# Substitutions in a minibinder against a pyrroline-5-carboxylate reductase domain protein

The target was pyrroline-5-carboxylate reductase catalytic N-terminal domain-containing protein.

Target sequence: MTTVGFIGSGFIGSTIAQLAIAAGHRVVLSNSRGPETLADTAAELGPRASAATSGEAAAAGDIVVVTVPVMAFPNLPAAPLAGKTVIDTCNYGPERDGHIPELDSESITSSELLLRYVPDAMVVKAFNNVFFKHLLSLARPAGAADRSYLPIAGDSAPAKAAVTEFIESIGYGVVDAGPLADSWRQATGTPVWGTPYGPFSNEKGRPVDEDAIRAALATATR

Starting binder sequence: SELTEEEKKLAKDVKKIFKFYLKFFKKKGVTGYDDLEVQKEAYKESKKKFSLKAVIVFFAIVQ

Here is the predicted structure of the unmutated complex.
């Protein structure tokens, strides 16, 4: 049993939480409005879900999922994230986040930017490349022939192992895309982002095997 | 690579949804992007005003 803390509880965060609950994990939800605003969401997820402040969710989690806009990275609770495995689900979008010169120039990746704000966390980029409806609908039991795969990237082997175990527990396989500096291969606009799982208008999606994810990562250019 | 005319129109429609989203909630910032209740309401209201294809793409971006 793992406790998964959530900093952010939008569509993608709540979908990961739903899958985590279904896999027998506990979740601690947070958002920018405060835990009282999450009462209905936590009740809907059941007795293994609770709501807290972002600092409390970070402290409680064995793994902490960050699912906030990139513009919110300066507000993250760095102290309780120290030593934690942190899943970075985030995508940089200048229309929402404002133009960030180092990201626009690609001199760093958005996950490397996150690490500047939470320097003592073990950051693993994961879940950033899948539409939340596909993430929900494509989950499969262990051993299923049509199990889909998700890419991950990060610099800590133990953290990537923990994230792999979590992703497998919720119905997916994993392709390790390498170090955090290579996380650009799964960023918005790359071949692995969204498209392999089918058009967004098909809310069920289509299963994506390991070889297809490896090929999409290999095809990425910058 | 160069965008098709269809892709150019989709990009314009998505940009209009960003503007609608900011006006709809009156507040800019994190709350519109990290809260399920807020995102569900925005999704429902956006479908009333924009093509389904554009709304789906917008929410795939900001989910």
């Amino acid at each position: 049993m793992t406790t998964v803390g959530f900093i952010g509880s939008g569509f993608i965060g709540s979908t990961i939480a739903q899958l985590a609950i279904a896999a027998g994990h506990r979740v601690v939800l947070s958002n920018s409005r405060g835990p009282e605003t999450l009462a209905d969401t936590a009740a809907e997820l059941g007795p293994r879900a609770s709501a807290a402040t972002s600092g409390e969710a970070a402290a409680a989690g064995d793994i902490v999922v960050v699912t906030v806009p990139v513009m919110a990275f300066p507000n993250l609770p760095a102290a309780p994230l120290a030593g934690k495995t942190v899943i970075d689900t985030c995508n940089y979008g200048p229309e929402r986040d404002g133009h960030i010169p180092e990201l626009d120039s690609e001199s760093i990746t958005s996950s490397e930017l996150l690490l500047r704000y939470v320097p003592d966390a073990m950051v693993v980029k994961a879940f950033n490349n899948v539409f939340f409806k596909h993430l929900l609908s494509l989950a499969r039991p262990a051993g299923a022939a049509d199990r889909s795969y998700l890419p991950i990237a990060g610099d800590s082997a133990p953290a990537k192992a923990a994230v792999t175990e979590f992703i497998e527990s919720i119905g997916y396989g994993v392709v390790d895309a390498g170090p955090l500096a290579d996380s650009w291969r799964q960023a918005t606009g790359t071949p692995v982002w969204g498209t392999p799982y089918g058009p967004f208008s098909n809310e069920k999606g289509r299963p994506v095997d390991e070889d297809a994810i490896r090929a999409a990562l290999a095809t990425a250019t910058r | 690579s160069e965008l098709t005319e269809e892709e150019k129109k989709l990009a314009k429609d998505v940009k209009k949804i960003f503007k609608f989203y900011l006006k709809f909630f009156k507040k800019k910032g994190v709350t519109g992007y990290d809260d399920l209740e807020v995102q569900k309401e925005a999704y429902k209201e956006s479908k009333k005003k924009f093509s389904l294809k554009a709304v789906i793409v917008f929410f795939a971006i900001v989910q």

Every structure and every effect on binding described here was computed rather than measured.

Design 1. Lys53→Glu and Ile56→Thr, both in the binder's third helix, together improved predicted binding. Lys53 had made no steady contact, whereas Glu53 lay against target Phe200. Thr56 kept the isoleucine's contacts with target Phe131 and Phe200 and added a hydrogen bond to the Phe200 backbone, something a hydrocarbon side chain cannot do. In the second helix, binder Tyr43 and Lys47 gained a hydrogen bond and a salt bridge, respectively, to target Glu203. Neither substitution could be credited alone, and both were carried into the running best.

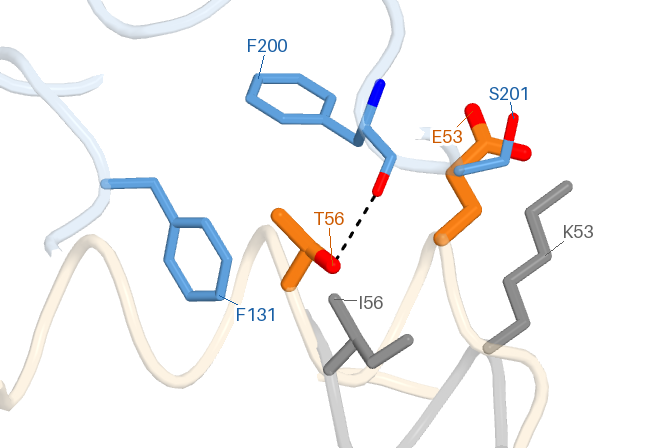
Ile56→Thr and Lys53→Glu beside target Phe131, Phe200 and Ser201, with old side chains in gray, new ones in orange and target residues in blue. These views use one predicted model apiece and draw its polar contacts as dashes; the description keeps to bonds found in a majority of the models.

Design 2. Phe18→Asp in the first helix, with Leu52→Lys in the third, was predicted to be damaging. The phenylalanine ring had rested against target Glu95 and Arg96. Aspartate lost Arg96 and placed its negative charge close to that of Glu95, while Lys52 gave up the leucine's contacts with target Ser201 and Glu203. Repulsion and lost packing probably outweighed a new salt bridge between binder Glu37 and target Arg33. Neither substitution was kept.

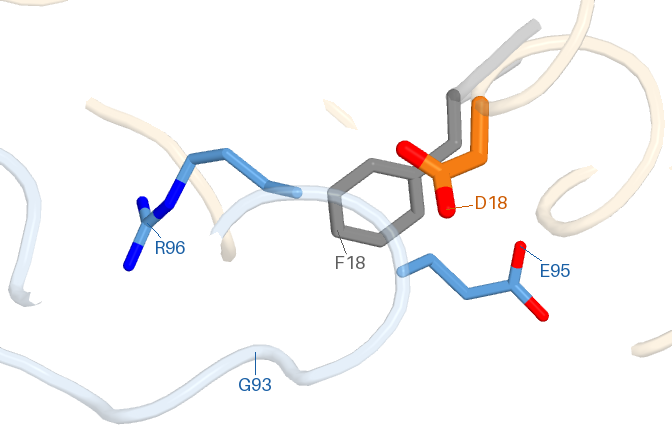
Phe18→Asp with target Gly93, Glu95 and Arg96.

Design 3. Ala60→Leu, in the third helix, was predicted to be advantageous. Alanine had touched target Phe131 and Trp193, with its backbone hydrogen-bonded to target Asn91. Leucine preserved all of this and also reached target Val130 and Phe200. The larger nonpolar side chain probably filled a hydrophobic, largely aromatic pocket that a methyl group had left partly empty. This design became the running best.

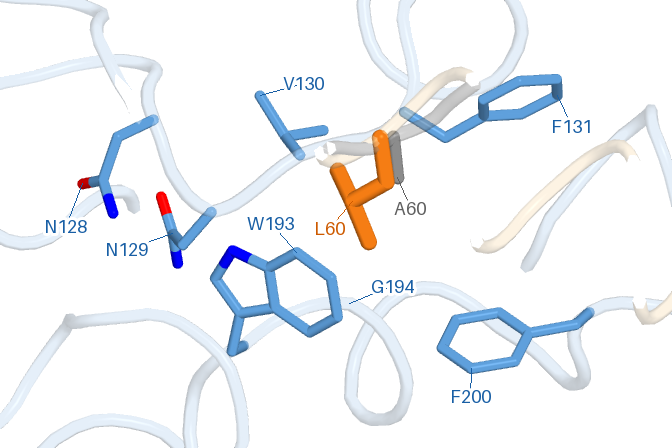
Ala60→Leu among target residues including Val130, Phe131, Trp193 and Phe200.

Design 4. With Ala11→Lys in the first helix and Phe59→Trp in the third, predicted binding improved. Binder position 11 made no steady target contact before or after, and both rings at position 59 lay against target Phe11. Elsewhere, binder Leu22 met target Arg96 and binder Ile61 met target Thr188. The broader tryptophan ring may have covered Phe11 more fully, but an indirect contribution from the lysine could not be excluded. Both substitutions joined the running best.

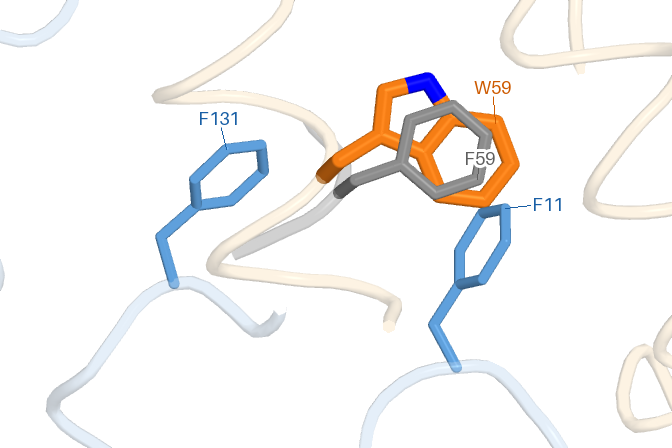
Phe59→Trp with target Phe11 and Phe131.

Design 5. Phe18→Val, in the first helix, reduced predicted binding and was not kept. Valine still touched target Glu95 but no longer reached target Arg96. Unlike design 2, this substitution came alone and introduced no charge, which suggested that the ring itself mattered. A flat aromatic face can lie along an arginine side chain in a way that a short, branched group cannot.

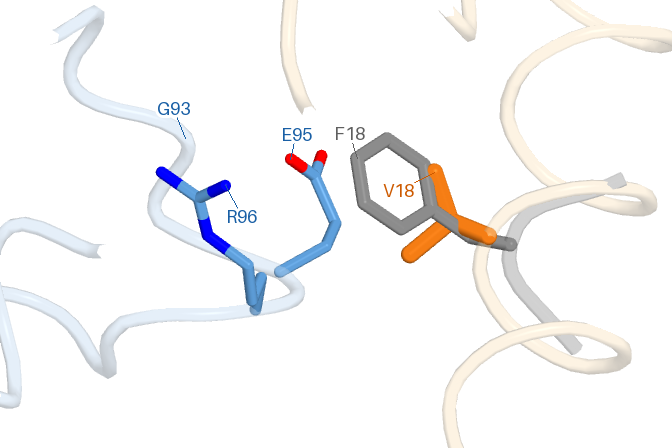
Phe18→Val with target Gly93, Glu95 and Arg96.

Design 6. Leu36→Ser in the second helix and Val62→Glu in the third were together predicted to be damaging. Ser36 stayed against target Gly10 and Phe11 and gained a backbone hydrogen bond with target Ser9, but lost target Ser14. Glu62 replaced the valine's packing against target Arg96 with a salt bridge. Polar groups must shed water to pair at an interface, so the new bonds may not have repaid the loss of nonpolar surface. The pair was discarded.

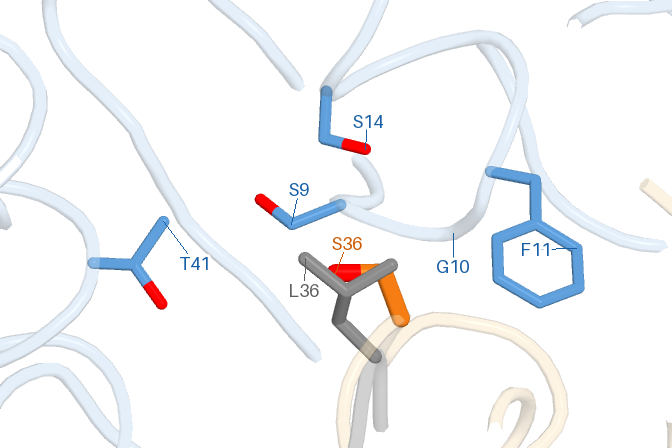
Leu36→Ser with target Ser9, Gly10, Phe11, Ser14 and Thr41.

Design 7. Combining Tyr43→Val in the second helix with Ile61→Asn in the third reduced predicted binding. The tyrosine had spanned target Phe11, Phe131 and Lys133 and hydrogen-bonded to target Glu203, whereas valine reached only Phe11. Asn61 kept target Trp193 but lost target Thr188, and binder Val57 also came away from Trp193. Both substitutions thinned the interface, so either could have been responsible. The running best stood.

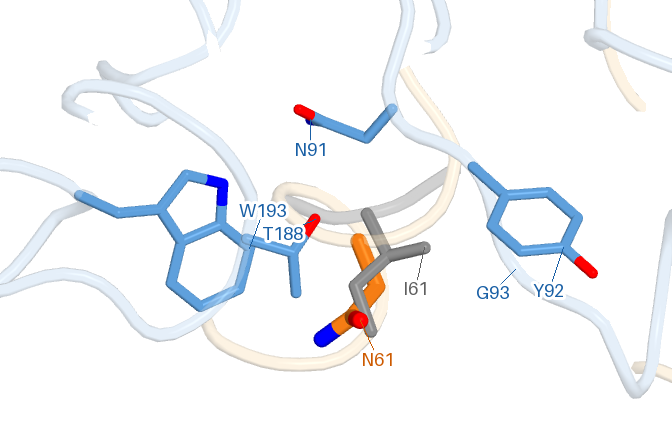
Ile61→Asn with target Asn91, Tyr92, Gly93, Thr188 and Trp193.

Design 8. Gln63→Trp, at the binder's C-terminus, was predicted to be severely damaging. Glutamine had made backbone-to-backbone hydrogen bonds with target Phe11 and Ile12, nestled against target Ile12, Phe131 and Phe132, and bonded through its side chain to the backbone of target Val130 and Phe132. Tryptophan lost this network and only grazed target Gly10, Ile12 and Thr67. Its bulky ring probably could not fit a site suited to a slender amide, and it was rejected.

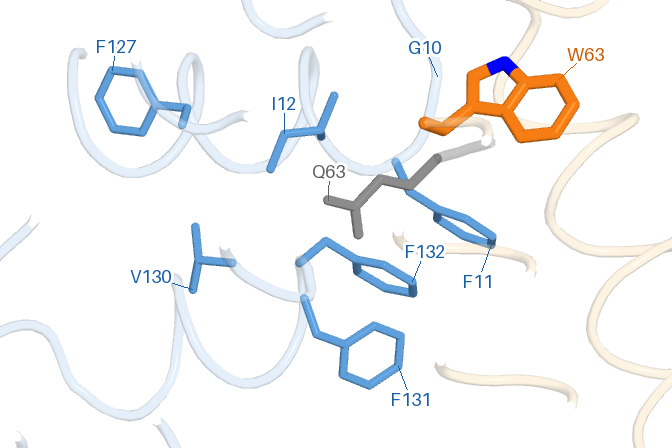
Gln63→Trp among target residues including Phe11, Ile12, Val130 and Phe132.

Design 9. Tyr33→Phe, in the loop after the first helix, and Tyr43→Ile, in the second helix, greatly reduced predicted binding. Without the hydroxyl, binder residue 33 still touched target Pro69 and Arg96 but lost target Met71. Ile43, like the earlier valine, retained only target Phe11 and could not hydrogen-bond to target Glu203. This repeated pattern suggested that position 43 benefited from tyrosine's reach and polar tip, although neither tyrosine was ever replaced alone. Both stayed in the running best.

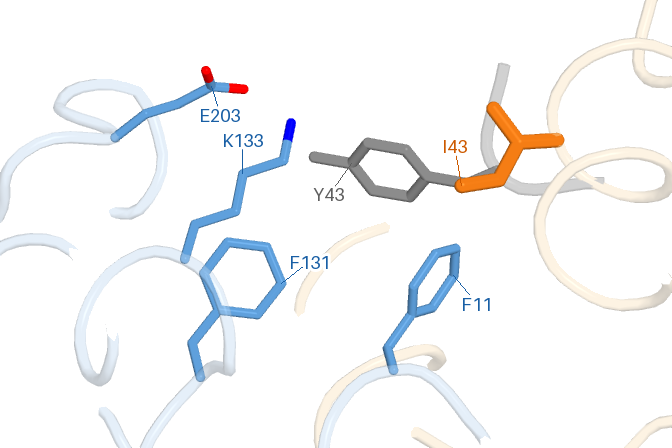
Tyr43→Ile with target Phe11, Phe131, Lys133 and Glu203.

Design 10. Glu53→Phe and Ile61→Asn, both in the third helix, were predicted to be damaging and were dropped. Phe53 lay against target Phe200, as glutamate had. Asn61 again lost target Thr188, and binder Val57 again parted from target Trp193. The resemblance to design 7 pointed to a cost for a polar side chain beside Trp193, but a contribution from Phe53 remained possible.

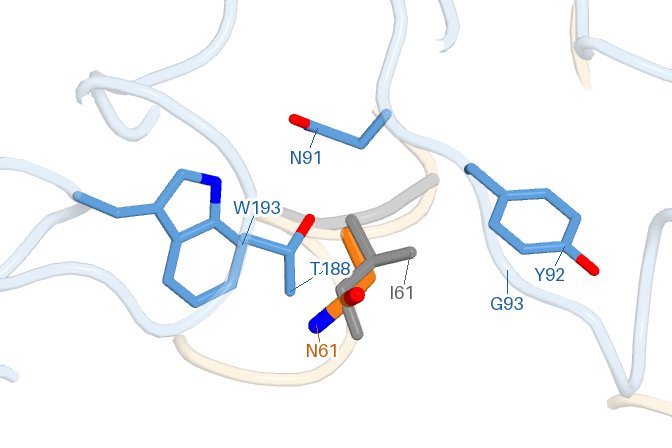
Ile61→Asn beside target Thr188, Trp193 and the Asn91–Gly93 stretch.

Design 11. Leu52→Val, in the third helix, left predicted binding essentially unchanged. The shorter side chain kept target Ser201 but lost target Glu203. Binder Glu53 also slipped off target Phe200, and binder Thr56 lost its hydrogen bond to that residue's backbone. These contacts therefore seemed dispensable here, a reason for caution in attributing the gain in design 1 to that bond. The running best retained leucine.

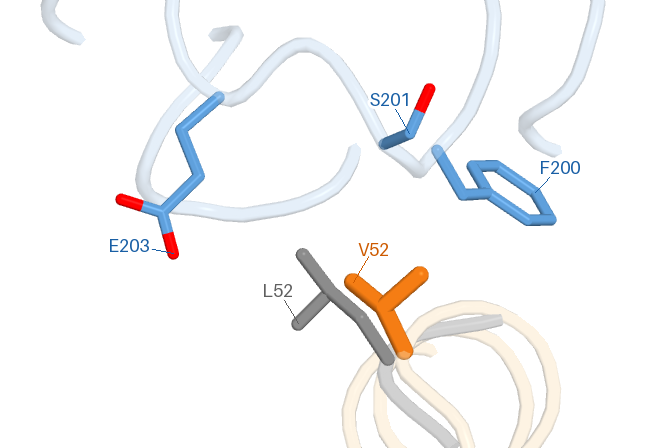
Leu52→Val with target Phe200, Ser201 and Glu203.

Design 12. Leu22→Val, in the first helix, was predicted to be tolerated, with no clear gain or loss. Leucine had leaned on target Arg96, while valine only brushed target Glu95 and Arg96. The leucine's contact probably contributed little, perhaps because binder Phe18, Tyr21, Tyr33 and Val62 also surrounded that arginine. The substitution was not carried forward.

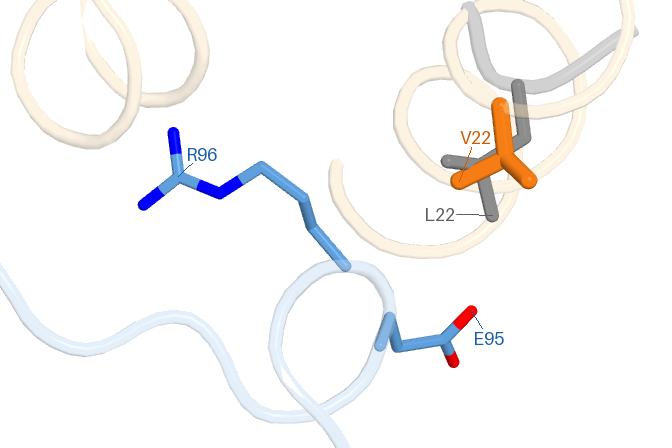
Leu22→Val with target Glu95 and Arg96.

Design 13. When Leu22→Asn in the first helix was paired with Glu53→Tyr in the third, predicted binding was reduced. Asn22 lost target Arg96 and made only glancing contact with target Glu95. Tyr53 remained against target Phe200, while binder Leu52 lost target Glu203 and binder Thr56 lost its hydrogen bond. Similar losses had been tolerated in designs 11 and 12, so the contacts did not readily explain this result. Neither substitution was adopted.

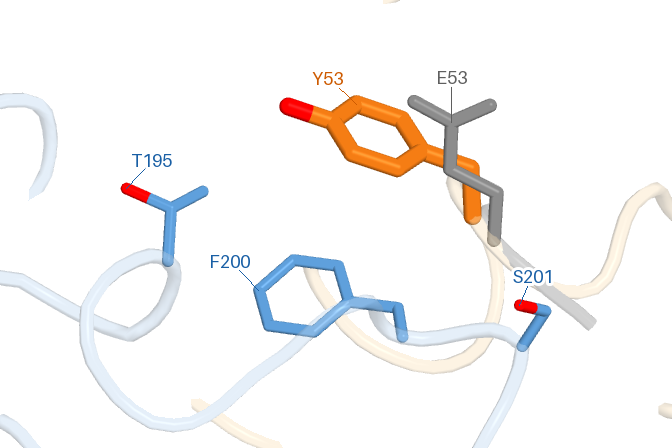
Glu53→Tyr with target Thr195, Phe200 and Ser201.

Design 14. Val62→Leu, at the end of the third helix, was predicted to be damaging. Both side chains touched target Arg96, and the differences lay elsewhere. The binder's loop around residues 30–35 gained contacts, but binder Leu22, Tyr43 and Val57 lost target Arg96, Phe131 and Trp193, respectively. The longer side chain may have nudged the binder away from the target's aromatic surface. Valine was retained.

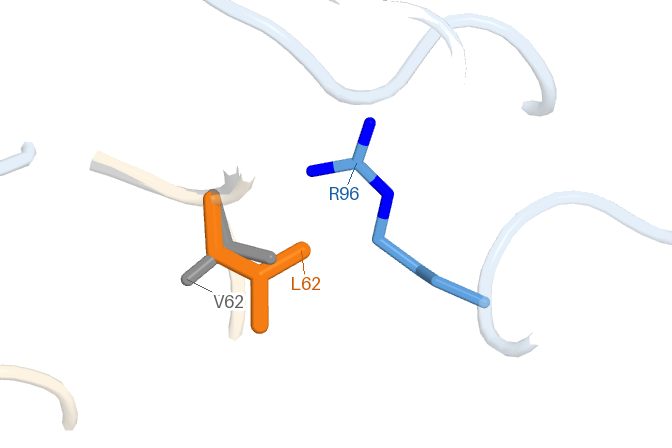
Val62→Leu with target Arg96.

Design 15. Tyr33→Asn in the loop and Gln63→Tyr at the C-terminus sharply reduced predicted binding. Asn33 held on to target Pro69 but lost target Met71 and Arg96. Tyr63 touched only target Ile12 and made none of the glutamine's hydrogen bonds. This agreed with design 8 in suggesting that an aromatic ring suited the terminal site poorly, though the loop substitution may have added to the cost. Both were discarded.

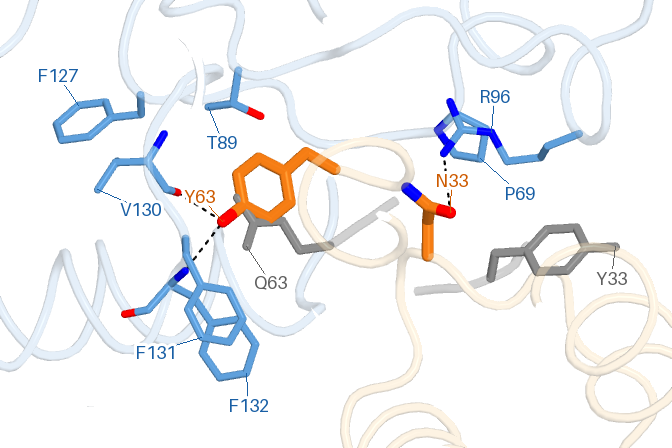
Gln63→Tyr and Tyr33→Asn among target residues including Pro69, Arg96, Val130 and Phe132.

Design 16. Gln63→Arg, at the C-terminus, was predicted to be damaging, though less so than tryptophan. Arginine lay against target Ile12, Cys90 and Asn128 and hydrogen-bonded to the backbone of target Thr89, Phe127 and Val130. It nevertheless lost the bonds to target Phe11, Ile12 and Phe132. A flexible hydrogen-bond donor apparently found alternative partners without reproducing the glutamine's fit, and the running best stayed as it was.

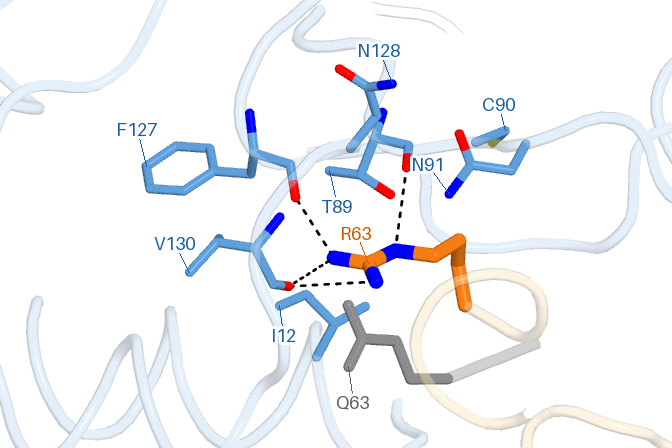
Gln63→Arg among target residues including Ile12, Thr89, Phe127 and Val130.

Design 17. Phe18→Tyr in the first helix and Asp35→Glu in the loop together reduced predicted binding. Tyr18 kept target Glu95 but lost target Arg96, as the other replacements at this position had. Glu35 still touched target Arg33 but no longer formed the aspartate's salt bridge. Although both substitutions were chemically conservative, an added hydroxyl or methylene may have upset the local geometry. Their effects could not be separated, and neither was kept.

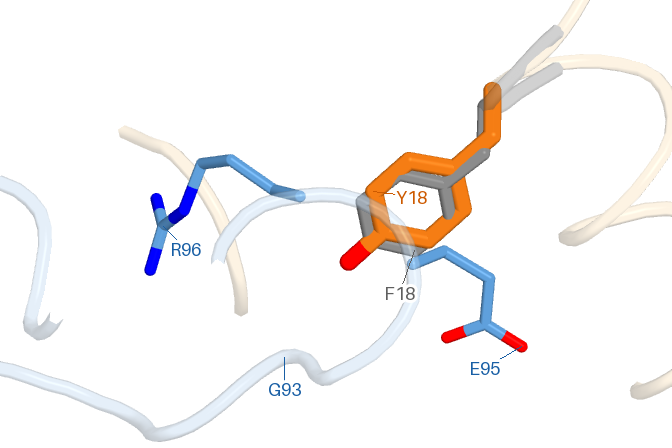
Phe18→Tyr with target Gly93, Glu95 and Arg96.

The best design overall was design 4, which carried Ala11→Lys, Lys53→Glu, Ile56→Thr, Phe59→Trp and Ala60→Leu. Its predicted binding was greatly improved over the start, and its interface was modelled with confidence.

Final binder sequence: SELTEEEKKLKKDVKKIFKFYLKFFKKKGVTGYDDLEVQKEAYKESKKKFSLEAVTVFWLIVQ

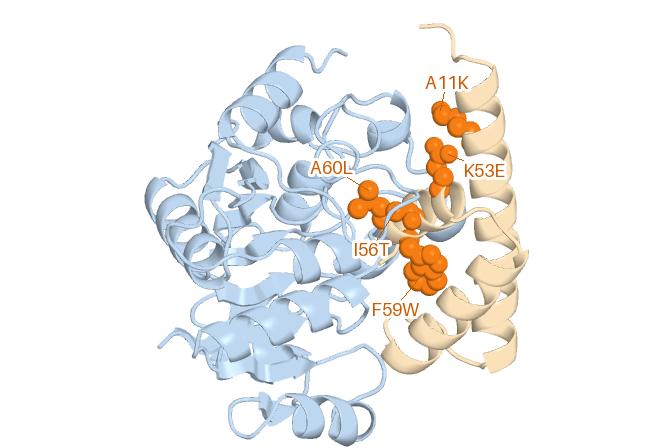
The whole final complex, with the target in pale blue, the binder in pale orange and the side chains that differ from the start as orange spheres.

Taken together, the predictions favored a binder that covered the target's Phe11, Phe131, Trp193 and Phe200 with well-fitted nonpolar groups. Leucine at binder position 60 was the only substitution shown to help on its own. Evidence from paired substitutions also supported leucine at 36, tyrosine at 43, tryptophan at 59 and isoleucine at 61, along with glutamate at 53 and threonine at 56 beside target Phe200.

At the C-terminus, the predictions favored binder Gln63, whose backbone and amide both hydrogen-bonded to the target's backbone. Around target Arg96 they preferred phenylalanine at binder position 18, valine at 62 and probably tyrosine at 33. Binder Asp35 and Lys47 supplied salt bridges to target Arg33 and Glu203, though neither was tested alone. Binder positions 22 and 52 were more forgiving, each accepting valine in place of leucine.

The changes to avoid, by these predictions, were an aromatic ring or arginine at binder position 63, a longer side chain at 62, and any replacement at 18 that lost touch with target Arg96. Less certainly, the predictions also disfavored short branched residues at 43, aromatic ones at 53, and polar ones at 36 or 61.